A binder for this site on the DUF35 domain-containing protein from Actinomycetaceae faced a mixed chemical problem: covering strands where hydrophobic side chains and exposed backbone lay close to both acidic and basic groups. Every structure and binding effect described here was computed, and none was measured.

Target sequence: MATPVWVTGDIIAITYPGAPGGNGAHTPEVRIAVETTAGLLTLIFQGRRTIDCVRVGDRIRARIVPLRRRGVLVAYNPEYIVL

Starting minibinder, 69 residues: DDDDEDDEELYLLIELQRKFIQAYRSLKEIAEDPSSPPEVIRRARRRLRIVFPIMTRISEALFRLLEEQ

Co-folded model of the target and the binder:
């Protein structure tokens, strides 16, 4: 019975598959760190090498089912809107 | 090894990135304003070329810390 919620925040970090210092994963992922009033949120987009029209410094609104890993909210393949 | 020191490093990087994001937003607004003089636009674009790579390196450092936790 998880209820999705919309969370808004600032994108403070993005990492792409094959970034400097990273190893290529078998399944590519784009990870986005978002600073929100509820704390830090990591968005993980599986199966992508890029994500259009998203940059560090943008505001983003994402529809997530809250899941905590070590105190950080994590969401996989969420719906989102860049503001 | 101290968890408090790891949290402090994460917090400091987030605060630093926030400041660079504010600078980035200000410079982008200037560079995209059609009423800005061409010399002002050119200067803003030059500064963006400096700011953006720094933001990228901070982004990589942030994810290293997040993945270690």
């Amino acid at each position: 019975m998880a209820t999705p919620v919309w969370v808004t925040g600032d994108i403070i970090a993005i990492t792409y598959p094959g970034a400097p210092g990273g190893n290529g994963a078998h399944t590519p992922e784009v990870r986005i760190a978002v600073e929100t009033t509820a704390g830090l949120l990591t968005l993980i987009f599986q199966g992508r090498r890029t994500i259009d029209c998203v940059r560090v410094g943008d505001r983003i609104r994402a529809r997530i089912v809250p899941l905590r890993r070590r105190g950080v909210l994590v969401a996989y393949n969420p719906e989102y809107i860049v503001l | 090894d101290d968890d408090d020191e790891d949290d402090e490093e994460l917090y400091l990087l987030i605060e630093l990135q926030r400041k660079f994001i504010q600078a980035y937003r200000s410079l982008k607004e200037i560079a995209e304003d059609p009423s800005s003089p061409p010399e002002v636009i050119r200067r803003a674009r030059r500064r963006l070329r400096i700011v953006f790579p720094i933001m990228t390196r901070i982004s990589e450092a942030l994810f290293r810390l997040l993945e270690e936790q």

The binder met the site mainly through two helices. Each trial made one or more replacements in the baseline, meaning the best binder up to that point.

Trial 1, Gln17→Leu/Phe63→Gln, was predicted to impair binding. On helix 1, Gln17 had rested against target Ile12 and hydrogen-bonded to its backbone; on helix 2, Phe63 had covered target Ala13, Ile14, Thr15, Arg31, Ile32 and Ala33. The variant could not be placed reliably. Leucine cannot make that side-chain hydrogen bond and glutamine offers less nonpolar surface, so either could have been responsible.

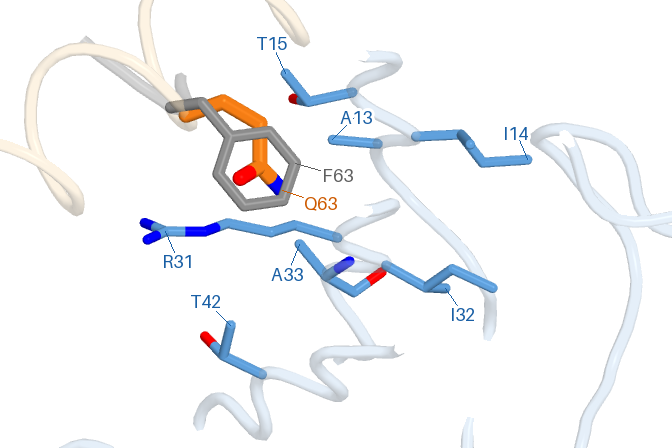
Phe63→Gln, with the old side chain in gray, the new one in orange, and target residues including Ala13, Thr15 and Arg31 in blue. In every panel, a dashed line is a polar contact in that particular model; a bond that most other predictions lack is treated as absent in the text.

In trial 2, Ile21→Arg, predicted affinity decreased sharply. Ile21, on helix 1, had nestled against target Ile12, Val56 and Gly57. No dependable binding mode emerged, suggesting that this particular baseline did not readily accommodate a long, charged side chain there.

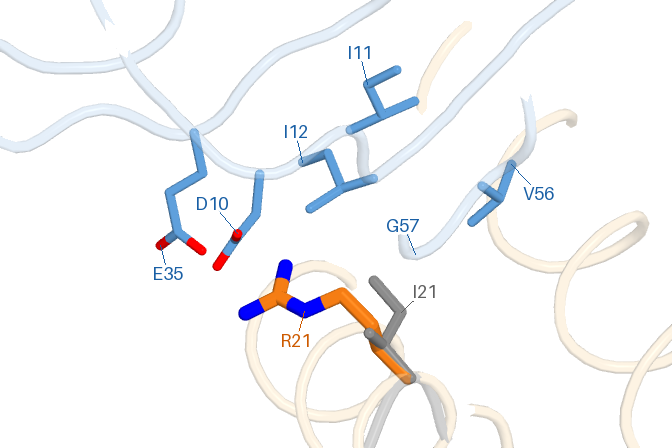
Ile21→Arg laid onto the earlier pose, near target Asp10, Ile12, Glu35, Val56 and Gly57.

Trial 3, Thr56→Asp, had a strongly positive predicted effect and became the baseline. Neither residue at this helix 2 position kept a steady contact with the target. Elsewhere, binder Tyr24 gained packing against target Arg55 and a hydrogen bond to target Asp58, while binder Ile14 took over from Leu66 in touching target Leu40. The added negative charge may have favored an approach to target Arg55, though the contacts offered no direct explanation.

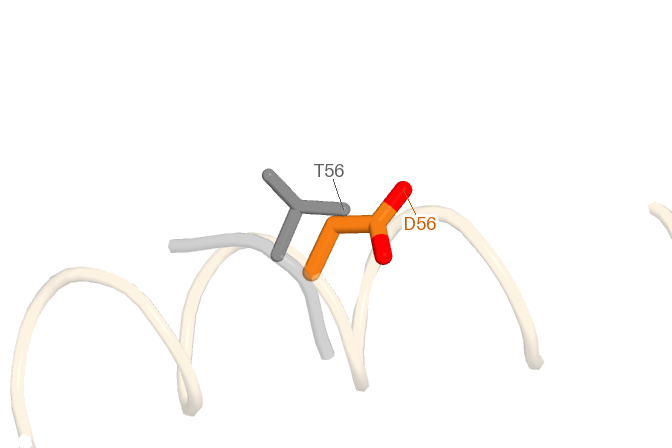
Thr56→Asp, with no target residue close enough to draw.

Trial 4, Ile21→Leu/Tyr24→Trp, was far inferior by the score. Ile21 had touched target Ile12 and Gly57, and its helix 1 neighbor Tyr24 had lain against target Arg55 and Gly57 while hydrogen-bonding to Asp58. The new complex was too uncertain to interpret. Leucine's different branching, tryptophan's bulk or the missing hydroxyl might each have contributed.

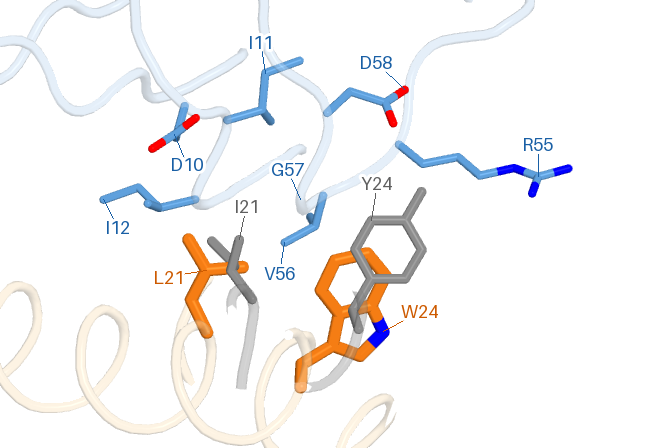
Ile21→Leu/Tyr24→Trp beside target Ile12, Arg55, Gly57 and Asp58.

With Phe52→Glu in trial 5, the predicted effect was negative. Phe52, on helix 2, had leaned on target Arg55, but glutamate formed no lasting contact despite its complementary charge. Binder Tyr24 also lost its hold on target Arg55, Gly57 and Asp58, so the phenyl ring probably helped organize that patch.

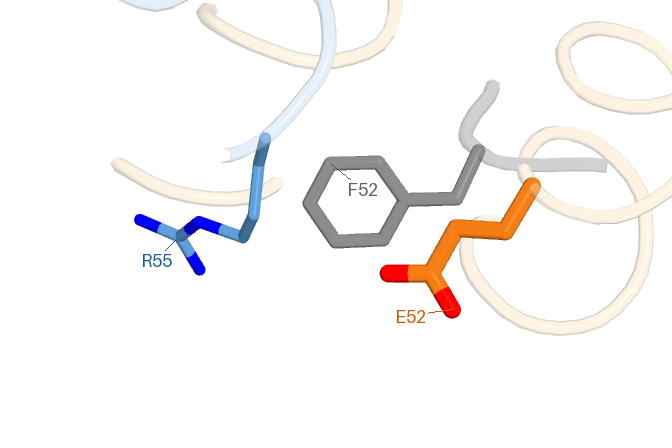
Phe52→Glu next to target Arg55.

Trial 6, Tyr24→His/Met55→Ile, decreased predicted affinity. Histidine kept none of tyrosine's contacts, whereas Ile55 on helix 2 still touched target Val56. Binder Arg25 also lost its salt bridge to target Asp10, and binder Phe52 left target Arg55. Histidine's shorter reach was a plausible cause, but the replacements were not tested separately.

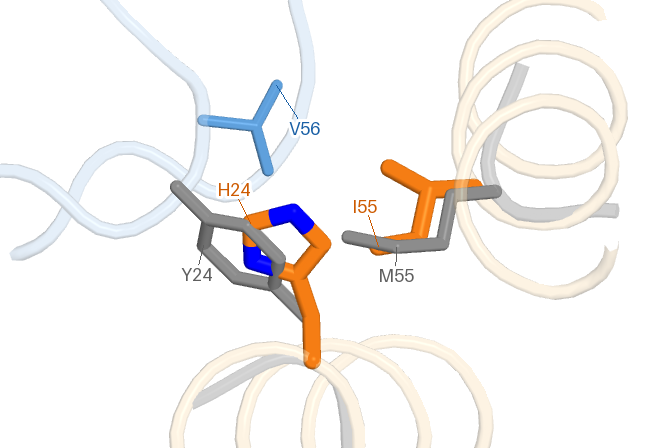
Tyr24→His/Met55→Ile with target Val56, the old binder laid onto the new pose.

Tyr11→Ala, trial 7, was predicted to improve binding and was carried forward. This helix 1 position had no persistent target contact before or after, leaving the gain unexplained.

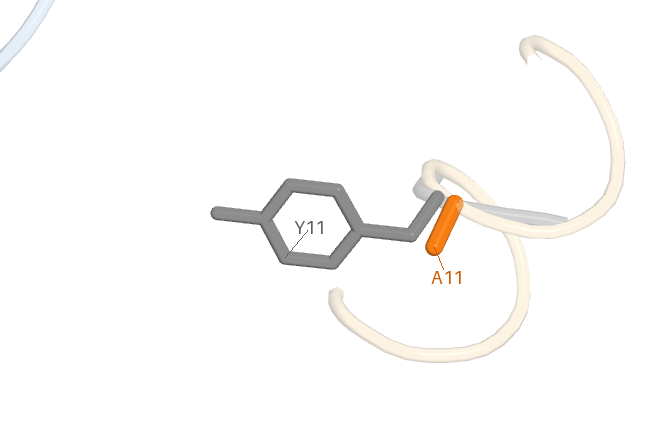
Tyr11→Ala, with no target residue near enough to show.

Trial 8, Ser59→Phe, had a strongly negative predicted effect. The small serine on helix 2 had fitted against target Ala13 and hydrogen-bonded to the backbone of target Ile14. Phenylalanine lacks the hydroxyl and was probably too large for so close an approach; the variant had no trustworthy placement.

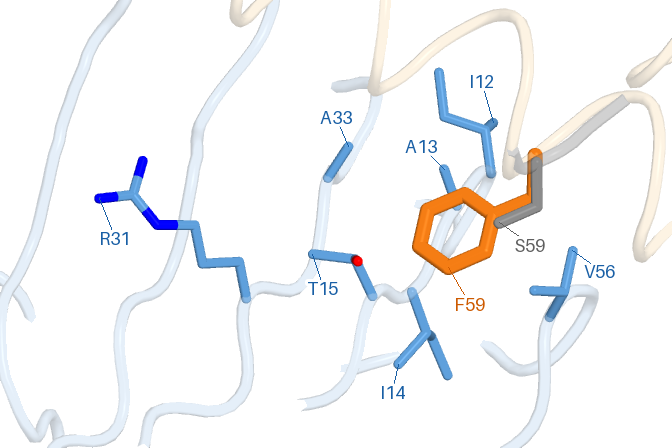
Ser59→Phe superimposed on the earlier pose, among target residues including Ala13, Ile14 and Thr15.

Ile21→Met in trial 9 was much inferior by the score. Methionine still touched target Ile12 and Gly57 and also reached Asp10, and a like-charge approach between binder Arg25 and target Arg59 disappeared. These contacts did not account for the loss.

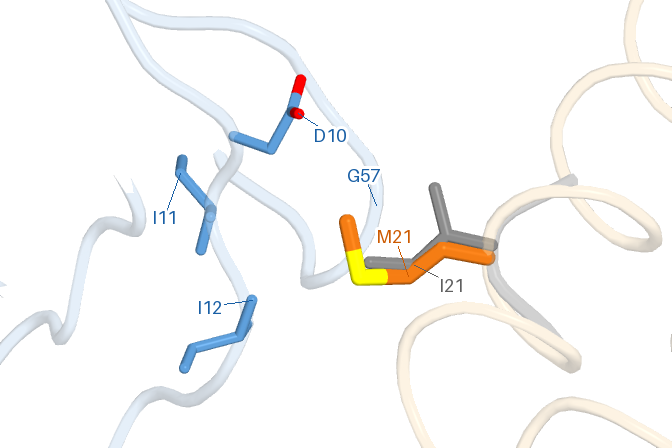
Ile21→Met with target Asp10, Ile11, Ile12 and Gly57.

In trial 10, Ile21→Arg/Phe63→Met, predicted affinity increased, and the pair entered the baseline. Arg21 gave up isoleucine's contact with target Ile12 but formed salt bridges with target Asp10 and Glu35. Met63 still covered target Ala13, Ile14, Thr15 and Arg31, though no longer Ile32 or Ala33. Salt bridges also appeared from binder Lys28 to target Asp58 and from binder Asp56 to target Arg55.

Better charge pairing probably helped, yet the same arginine had fared very badly in trial 2. Its value apparently depended on Met63, on the previously adopted Asp56 and Ala11, or on some combination, so neither new replacement could take sole credit.

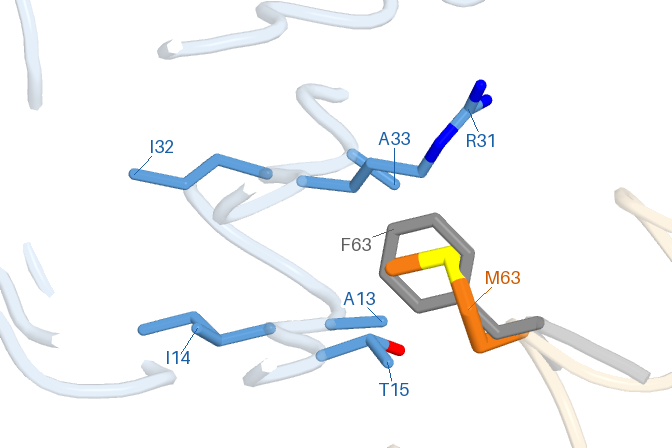
Phe63→Met against target Ala13 to Thr15 and Arg31 to Ala33.

Trial 11, Glu29→Arg, left predicted affinity essentially unchanged and was not kept. Neither side chain at this helix 1 position engaged the target steadily, which may explain why reversing the charge mattered so little.

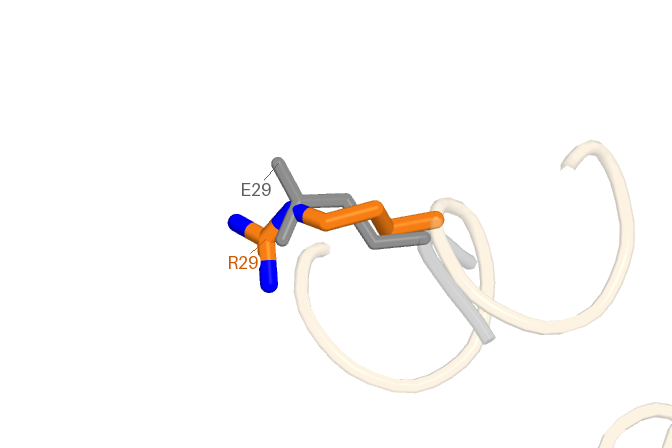
Glu29→Arg, with no target residue within drawing range.

Trial 12, Tyr24→His/Phe52→Asn, was predicted to impair binding severely. Tyr24 had packed against target Gly57 and Asp58, hydrogen-bonding to the latter, and Phe52 had met target Arg55. The smaller polar replacements may have left this patch poorly covered, although no reliable complex was available to show it.

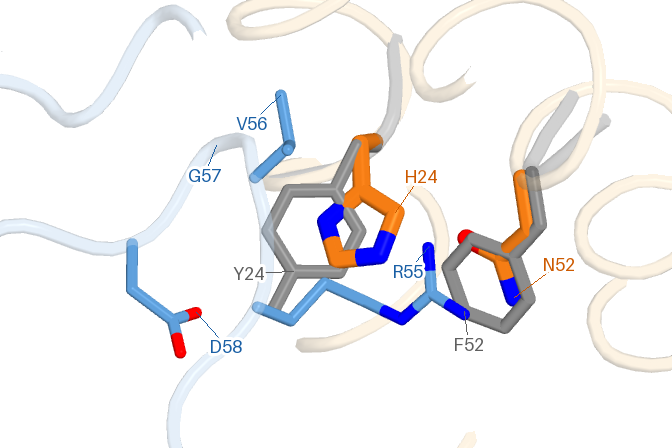
Tyr24→His/Phe52→Asn laid onto the earlier pose, alongside target Arg55 to Asp58.

Arg21→Tyr, in trial 13, brought a steep decrease in predicted affinity. Arginine had bridged target Asp10 and Glu35 while touching Gly57. A rigid, neutral ring cannot reproduce those salt bridges, a likely reason that the variant found no well-defined pose.

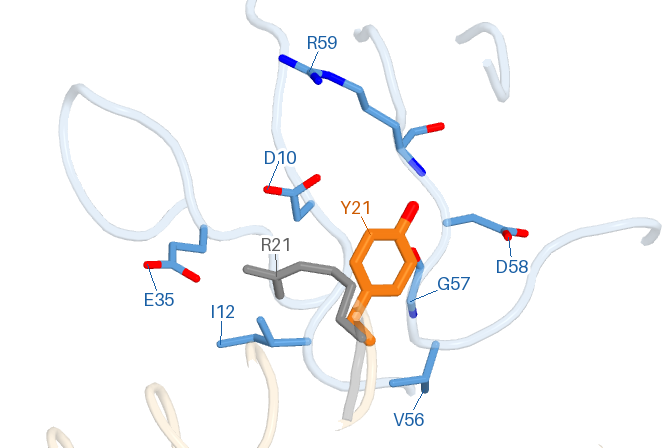
Arg21→Tyr overlaid on the earlier pose, near target Asp10, Ile12, Glu35 and Gly57.

For trial 14, Tyr24→Arg/Glu67→Tyr, the predicted effect was strongly negative, and the binder's placement became uncertain. Glu67 on helix 2 had only grazed target Arg31, whereas Tyr24 had been well engaged with target Gly57 and Asp58. Losing Tyr24 therefore seemed the likelier cause, though this was not isolated.

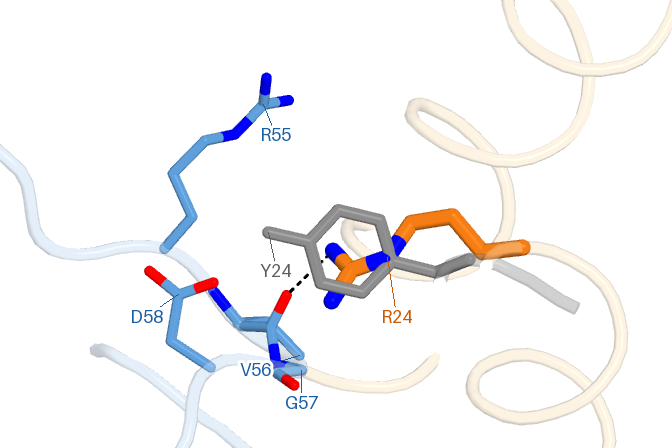
Tyr24→Arg beside target Arg55, Val56, Gly57 and Asp58.

Trial 15, Glu32→Arg/Phe52→Arg, came out far inferior by the score. Position 32 on helix 1 had no stable target contact either way. Arg52 still touched target Arg55, but now put positive charge beside positive charge. Repulsion was a reasonable explanation, possibly compounded by the charge reversal at position 32.

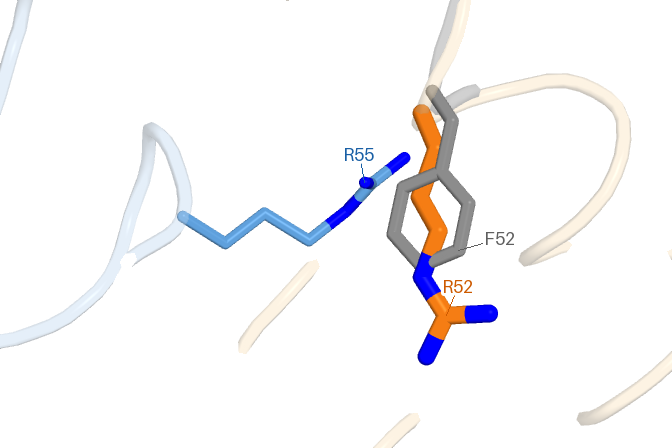
Phe52→Arg next to target Arg55.

The predicted effect of Ala23→Ile in trial 16 was about neutral, and the baseline stood. Neither residue at this helix 1 position held a target contact, so there was presumably room for the extra bulk.

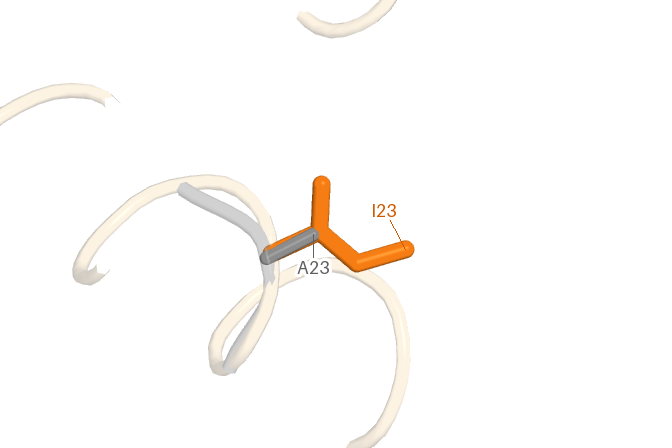
Ala23→Ile, with no target residue close enough to appear.

The best design overall came from trial 10 and carried Tyr11→Ala/Ile21→Arg/Thr56→Asp/Phe63→Met. It was far superior to the start by the score, with a confidently modelled interface.

Final sequence: DDDDEDDEELALLIELQRKFRQAYRSLKEIAEDPSSPPEVIRRARRRLRIVFPIMDRISEALMRLLEEQ

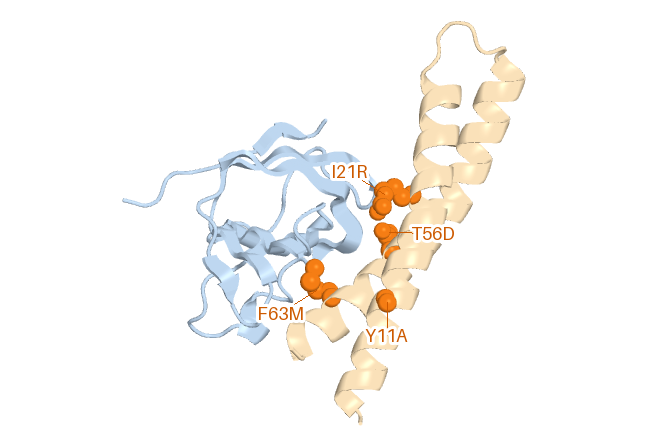
The whole final complex, with the target in pale blue, the binder in pale orange and side chains that differ from the start as orange spheres.

The predictions favored close packing and backbone hydrogen bonds along the target strand from Ile12 to Thr15. Binder Ile14, Leu62 and Met63 supplied nonpolar cover, while binder Gln17 and the small Ser59 bonded to the backbone. Over target Arg55 to Asp58, they favored the binder's aromatic Tyr24 and Phe52, with Met55 resting on target Val56.

Around this packing, the preferred design matched charges: binder Arg18, Arg21, Arg25 and Lys28 faced target Asp10, Glu35 and Asp58, and binder Asp56, the largest predicted gain, ended up paired with target Arg55. Position 21 was sensitive to context, with arginine favored only alongside the other retained replacements, and alanine was preferred to tyrosine at position 11. The predictions argued against bulk at binder position 59, either charge at 52, methionine or tyrosine at 21, and combinations that gave up Tyr24 or Gln17.